# Editing a minibinder against a yeast KH domain

The target was the KH domain of heterogeneous nuclear rnp K-like protein 2 from Saccharomyces cerevisiae.

Target sequence: IGYVRLIVANSHISSIIGKAGATIKSLINKHGVKIVASKDFLPASDERIIEIQGFPGSITNVLIEI

Starting binder sequence: SSRFEMIQMNMKGDGTIEERAEQIRRLLKAVFGAVKDLRLERMERLSDSEAEMIYYLERRSGRRYFIFATLELKGGKVIDDLAYAQRADNN

Here is the predicted structure of the unmutated complex.
Amino acid sequence: IGYVRLIVANSHISSIIGKAGATIKSLINKHGVKIVASKDFLPASDERIIEIQGFPGSITNVLIEI
Amino acid sequence: SSRFEMIQMNMKGDGTIEERAEQIRRLLKAVFGAVKDLRLERMERLSDSEAEMIYYLERRSGRRYFIFATLELKGGKVIDDLAYAQRADNN
């Protein structure tokens, strides 16, 4: 088990979350991972941090799909 | 999708240094996407309990990174790691 922390454009995070969180819930359930996006933007940026936790293969599969 | 930048990763589990290096390499490809070049620049065992690895990564866009990984060892096997990426554009 492990995690990755990524810098992601806010528009991309919106796509990952989806309307009413439907997309992110599907990803979590489908791949058996935990996904959390930061509320705050990085300094002088419109980018945010997303963290994905799970088995290495599951994290990889999420990354390929998003 | 290929628009991510990694700032940190950590993977638990044991294995050889070589196996962990390949696992990290695969994950780096998944995170960074369109990779033009990815090389293991340095691998050094620092003690009975610690090793260090440095990867060089260049995207097709030309953006370049060094990935620094510290490995925790027990009985000659990796039991934990911590890696982070740093942009290489300024030096």
């Amino acid at each position: 088990i492990g995690y990755v922390r990524l810098i992601v454009a806010n528009s991309h995070i919106s796509s990952i979350i989806g309307k009413a969180g439907a997309t992110i819930k599907s990803l979590i359930n489908k791949h058996g991972v935990k996904i959390v996006a930061s509320k705050d933007f990085l300094p002088a940026s419109d980018e945010r941090i997303i963290e994905i936790q799970g088995f290495p293969g599951s994290i990889t599969n999420v990354l390929i799909e998003i | 999708s290929s628009r991510f930048e990694m700032i940190q990763m950590n993977m638990k589990g044991d294995g050889t240094i070589e196996e962990r290096a390949e696992q990290i390499r695969r994950l780096l490809k998944a995170v960074f996407g369109a990779v033009k070049d990815l090389r293991l620049e340095r691998m050094e065992r620092l003690s009975d309990s610690e090793a260090e690895m440095i990867y060089y990564l260049e995207r097709r866009s030309g953006r370049r990174y060094f990935i620094f990984a510290t490995l925790e060892l027990k009985g000659g096997k990796v039991i934990d790691d911590l890696a982070y990426a740093q942009r290489a554009d300024n030096n």

All structures and binding effects described here were predicted by computation, not measured.

## The first strand and first helix

In the first trial, the binder's M11Q variant showed essentially unchanged predicted binding. On the binder's first strand, methionine had rested against target G2, Y3 and P56, whereas glutamine kept only P56. The lost contacts apparently contributed little. The starting design remained the template, the best design so far and the basis for the next edit.

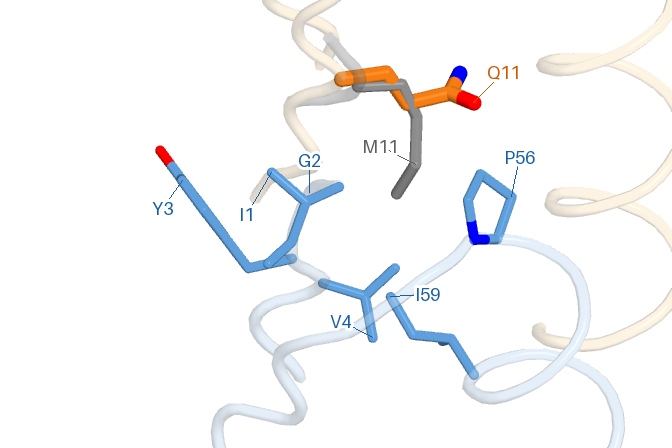
M11Q near target G2, Y3 and P56, with the old side chain gray, the new one orange and target residues blue. In every panel, a dashed line is a polar contact in that particular model; only those that persist from model to model count as bonds in the text.

V31A, in the first helix, was likely neutral for binding relative to the template and was not kept. Valine had leaned on target L6, while the smaller alanine only grazed target L6 and L63, suggesting that valine had supplied little useful packing.

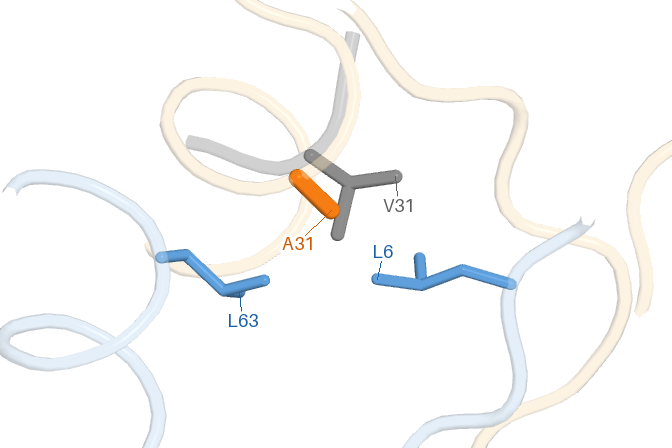
V31A beside target L6 and L63.

## The N-terminal loop and the helix face

The model indicated that F4W weakened the interface. Phenylalanine in this loop had nestled among target L6, V8, H12, L63 and I66, but with tryptophan the binder could not be placed reliably. The larger ring may not have fitted this mostly hydrophobic pocket.

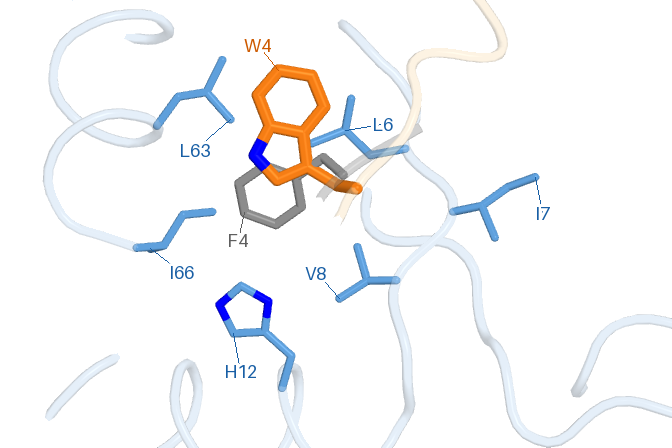
F4W among target L6, V8, H12, L63 and I66.

The L27F variant showed poorer predicted binding. Leucine had reached from the binder's helix to target I59, and phenylalanine left the binding arrangement uncertain. A rigid ring was perhaps too bulky where the two helices met.

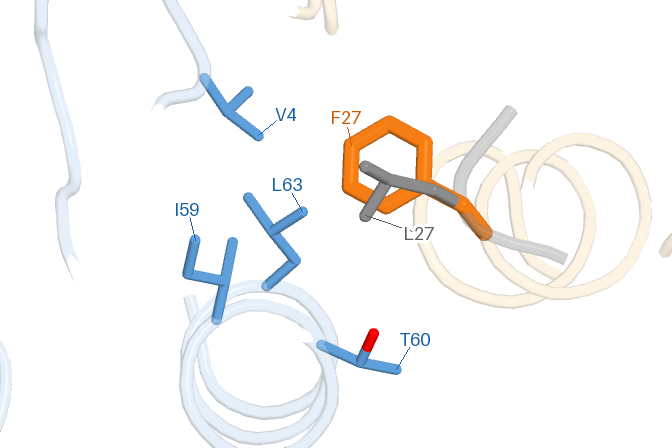
L27F facing target V4, I59, T60 and L63.

## Along the paired strands

E5N was likely detrimental to binding compared with the template. Glutamate had made a backbone hydrogen bond with target I7, and the variant gave no dependable complex. That contact did not explain the loss, since asparagine has the same backbone, though its short side chain tends to suit strands poorly.

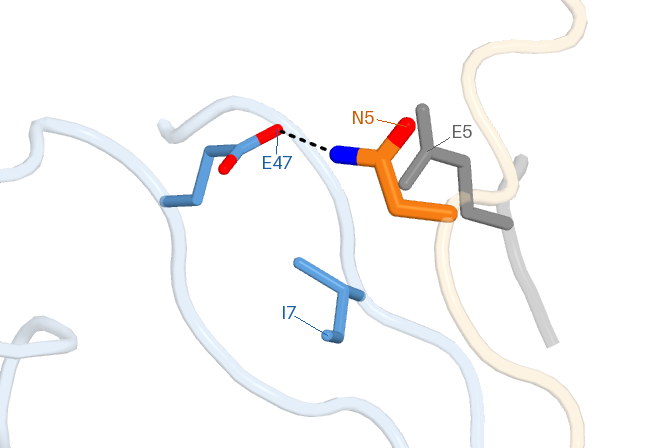
E5N near target I7 and E47.

According to the model, M6R weakened the interface. Methionine had lain against target L6, and no convincing placement emerged with arginine. Burying a charge against this nonpolar surface was probably costly.

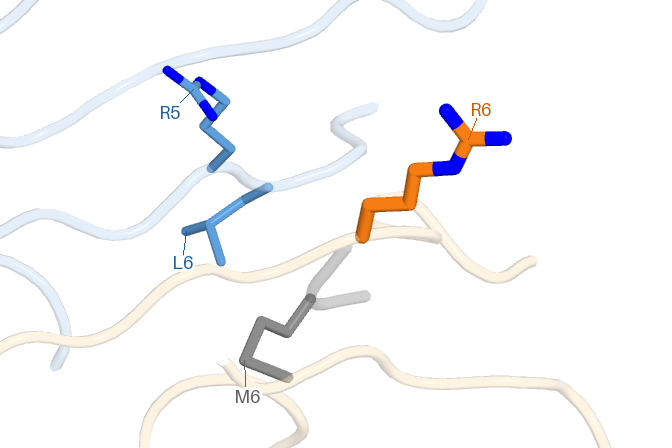
M6R, laid onto the earlier design's pose, beside target R5 and L6.

The M11F variant showed better predicted binding and became the template. Phenylalanine retained methionine's contacts with target G2, Y3 and P56 and added V4 and I59. Since glutamine had shed contacts without penalty, the gain plausibly came from the ring reaching these additional hydrophobic side chains.

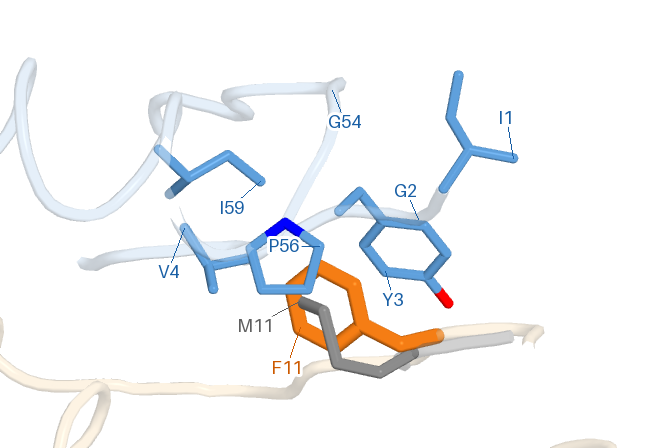
M11F among target G2, Y3, V4, P56 and I59.

M6L was likely beneficial for binding relative to that template, and it was carried forward. Leucine met target L6 just as methionine had, while binder E5 picked up packing against target I7. The less flexible leucine may have covered the same patch at a smaller cost in ordering its side chain.

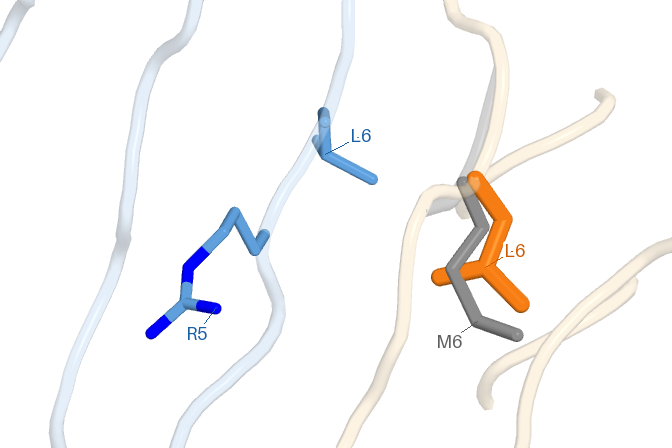
M6L beside target R5 and L6.

In the model, binder edit I7V left the interface about as strong, so isoleucine stayed. Valine preserved the backbone hydrogen bond to target R5 and packing with target R5, L6 and I7, but fell short of target I49. Binder L27 also lost touch with target I59. Neither contact seemed decisive here.

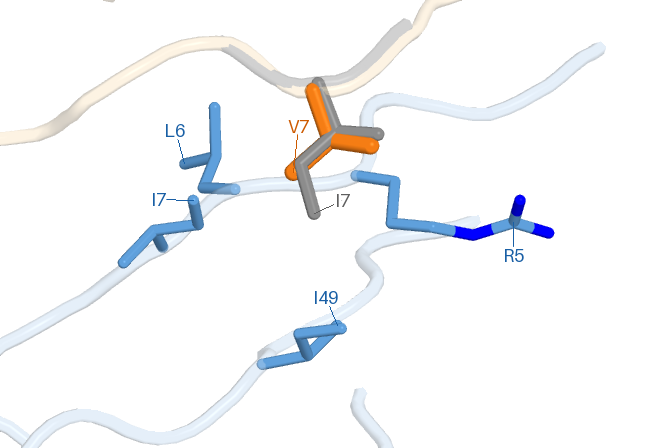
Binder I7V across from target R5, L6, I7 and I49.

The variant combining binder edits L6R and Q8E showed much poorer predicted binding. Arginine left target L6 for target I7, taking over the backbone hydrogen bond from binder E5, and binder F4 lost target L63. Glutamate traded glutamine's hydrogen bond to target Y3 for a salt bridge with target R5. Given M6R, arginine was the likelier cause, though this trial did not separate the edits.

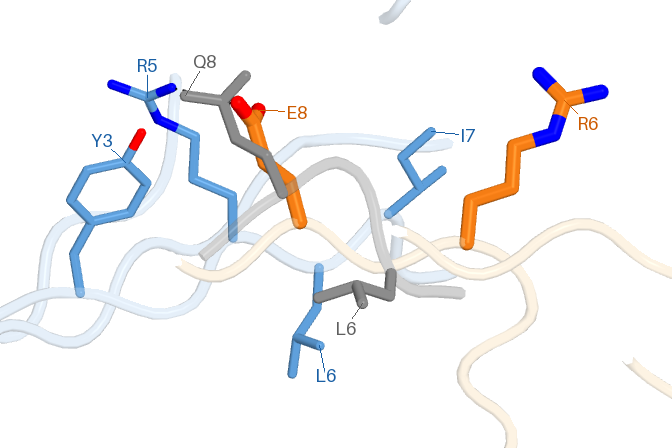
Binder L6R and Q8E opposite target Y3, R5, L6 and I7.

Binder edit L6I was likely very detrimental to binding relative to the template. Isoleucine still touched target L6 and added V4, and new contacts appeared elsewhere, but binder F4 lost target V8 and H12, and binder E5 lost its packing on target I7. Branching next to the backbone may have shifted the strand enough to unseat the loop's phenylalanine.

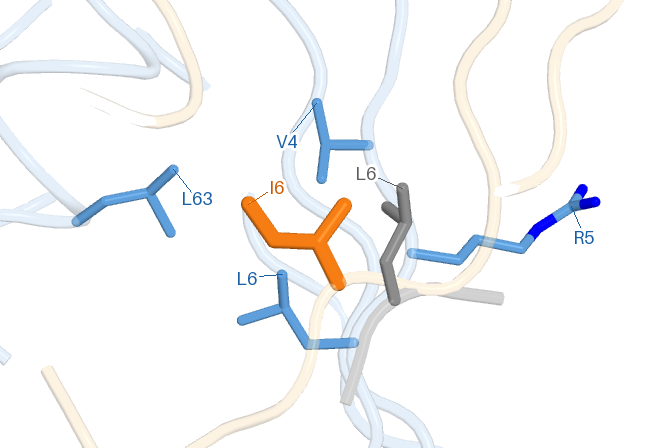
Binder L6I near target V4, R5, L6 and L63.

## Where the helices meet

The model indicated that L27S greatly weakened the interface. Leucine had covered target I59, whereas the serine variant had no trustworthy bound position. With both a small polar residue and a large aromatic one faring worse, this site appeared to prefer a medium-sized aliphatic side chain.

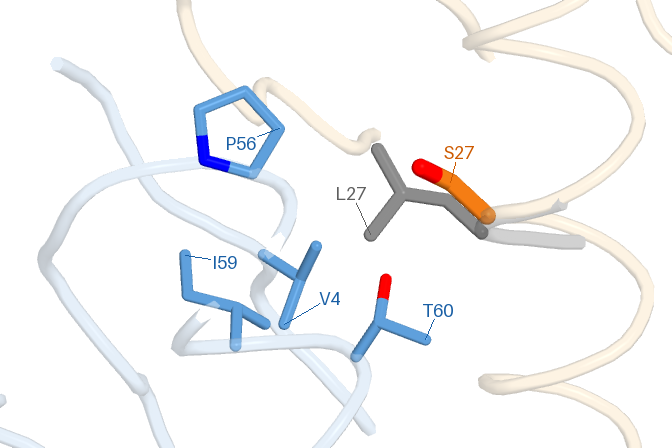
L27S, laid onto the earlier design's pose, near target V4, P56, I59 and T60.

## Both faces of the first strand

The variant with binder edits L6A and I7V showed far poorer predicted binding. Alanine only brushed target R5, L6 and I7, while valine kept just target I7 and lost the backbone hydrogen bond to target R5. Because I7V alone had been neutral, removing leucine's bulk probably loosened the strand pairing, by itself or together with the valine.

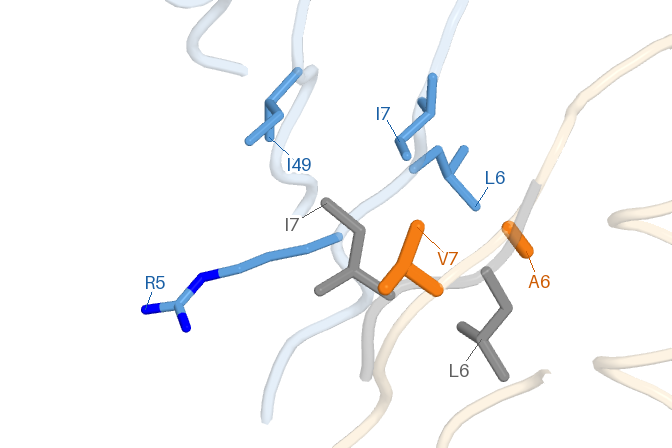
Binder L6A and I7V opposite target R5, L6, I7 and I49.

E5K and Q8E together were likely beneficial for binding, and both entered the template. Lysine kept the contacts with target I7 and formed a salt bridge with target E47, which the old glutamate may have repelled. Binder E8 formed a salt bridge with target R5 while retaining the hydrogen bond to target Y3. Matching charges seemingly outweighed the packing lost by binder F11 on target Y3 and by binder A30 on target T60, though neither edit could be credited alone.

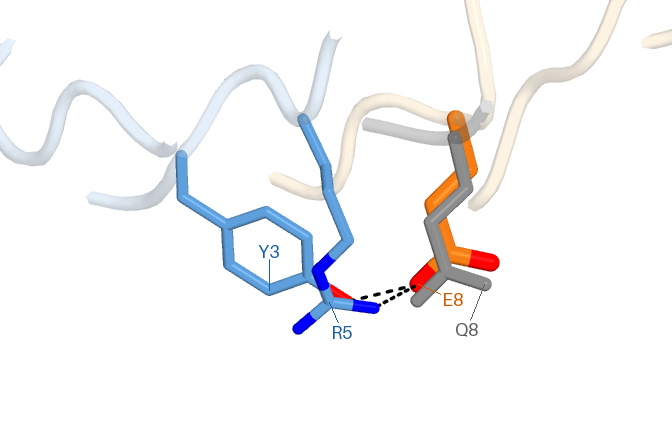
Q8E beside target Y3 and R5.

## Around the target's L6 and H12

The model indicated that V31I strengthened the interface, and the edit was kept. Valine had reached only target L6, whereas isoleucine also met target V4 and L63. Its extra carbon probably filled space that valine had left open, consistent with alanine having cost so little.

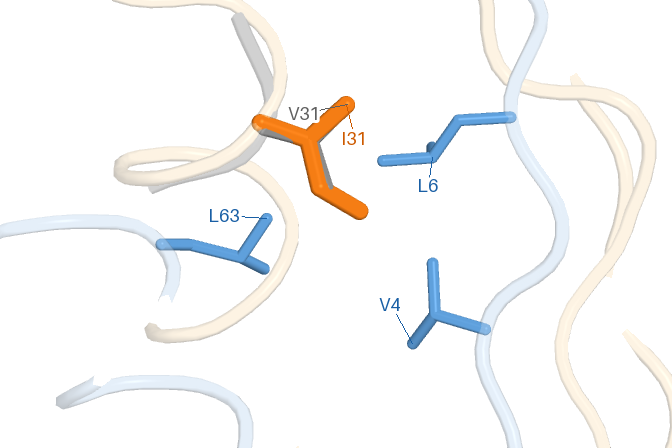
V31I facing target V4, L6 and L63.

The variant with binder edits R3K and L6F showed about the same predicted binding, so the template stood. In the loop, lysine lost arginine's hydrogen bond to target H12 but still lay against it and bonded to the backbone of target I66. Phenylalanine kept target L6 and added V4. The edits may each have been neutral or may have offset one another.

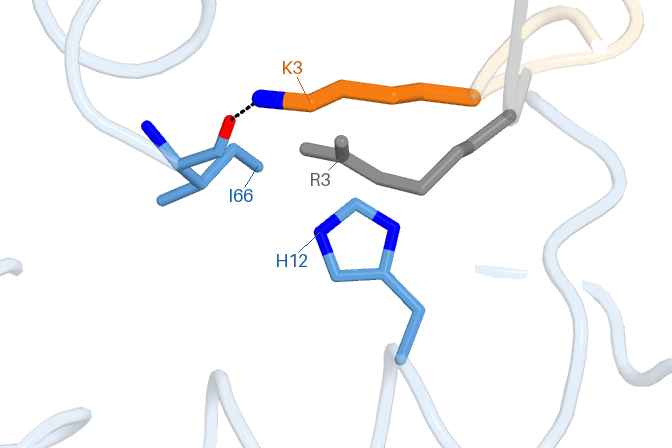
R3K beside target H12 and I66.

## The whole interface

The best design carried E5K, M6L, Q8E, M11F and V31I. It was predicted to bind far better than the start, with a confidently modelled interface.

Final binder sequence: SSRFKLIEMNFKGDGTIEERAEQIRRLLKAIFGAVKDLRLERMERLSDSEAEMIYYLERRSGRRYFIFATLELKGGKVIDDLAYAQRADNN

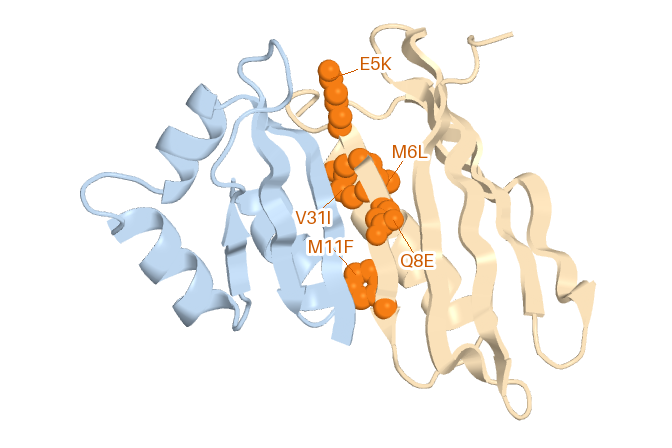
The final complex, with the target pale blue, the binder pale orange and side chains that differ from the start as orange spheres.

The predictions favored a binder strand paired through its backbone with target I1, Y3, R5 and I7, flanked by well-fitted hydrophobic side chains. On the binder, that meant phenylalanine at 4 for the pocket around target V8 and L63, leucine at 6 against target L6, and phenylalanine at 11 reaching target V4 and I59. The binder's helix did best with leucine at 27 against target I59 and isoleucine at 31 against target V4, L6 and L63. Binder K5 and E8 were favored as a pair, opposite target E47 and R5.

The predictions argued against larger aromatics at binder positions 4 and 27, serine at 27, and asparagine at 5. At binder position 6, they disfavored arginine, isoleucine and probably alanine, suggesting that shape mattered there as well as hydrophobicity.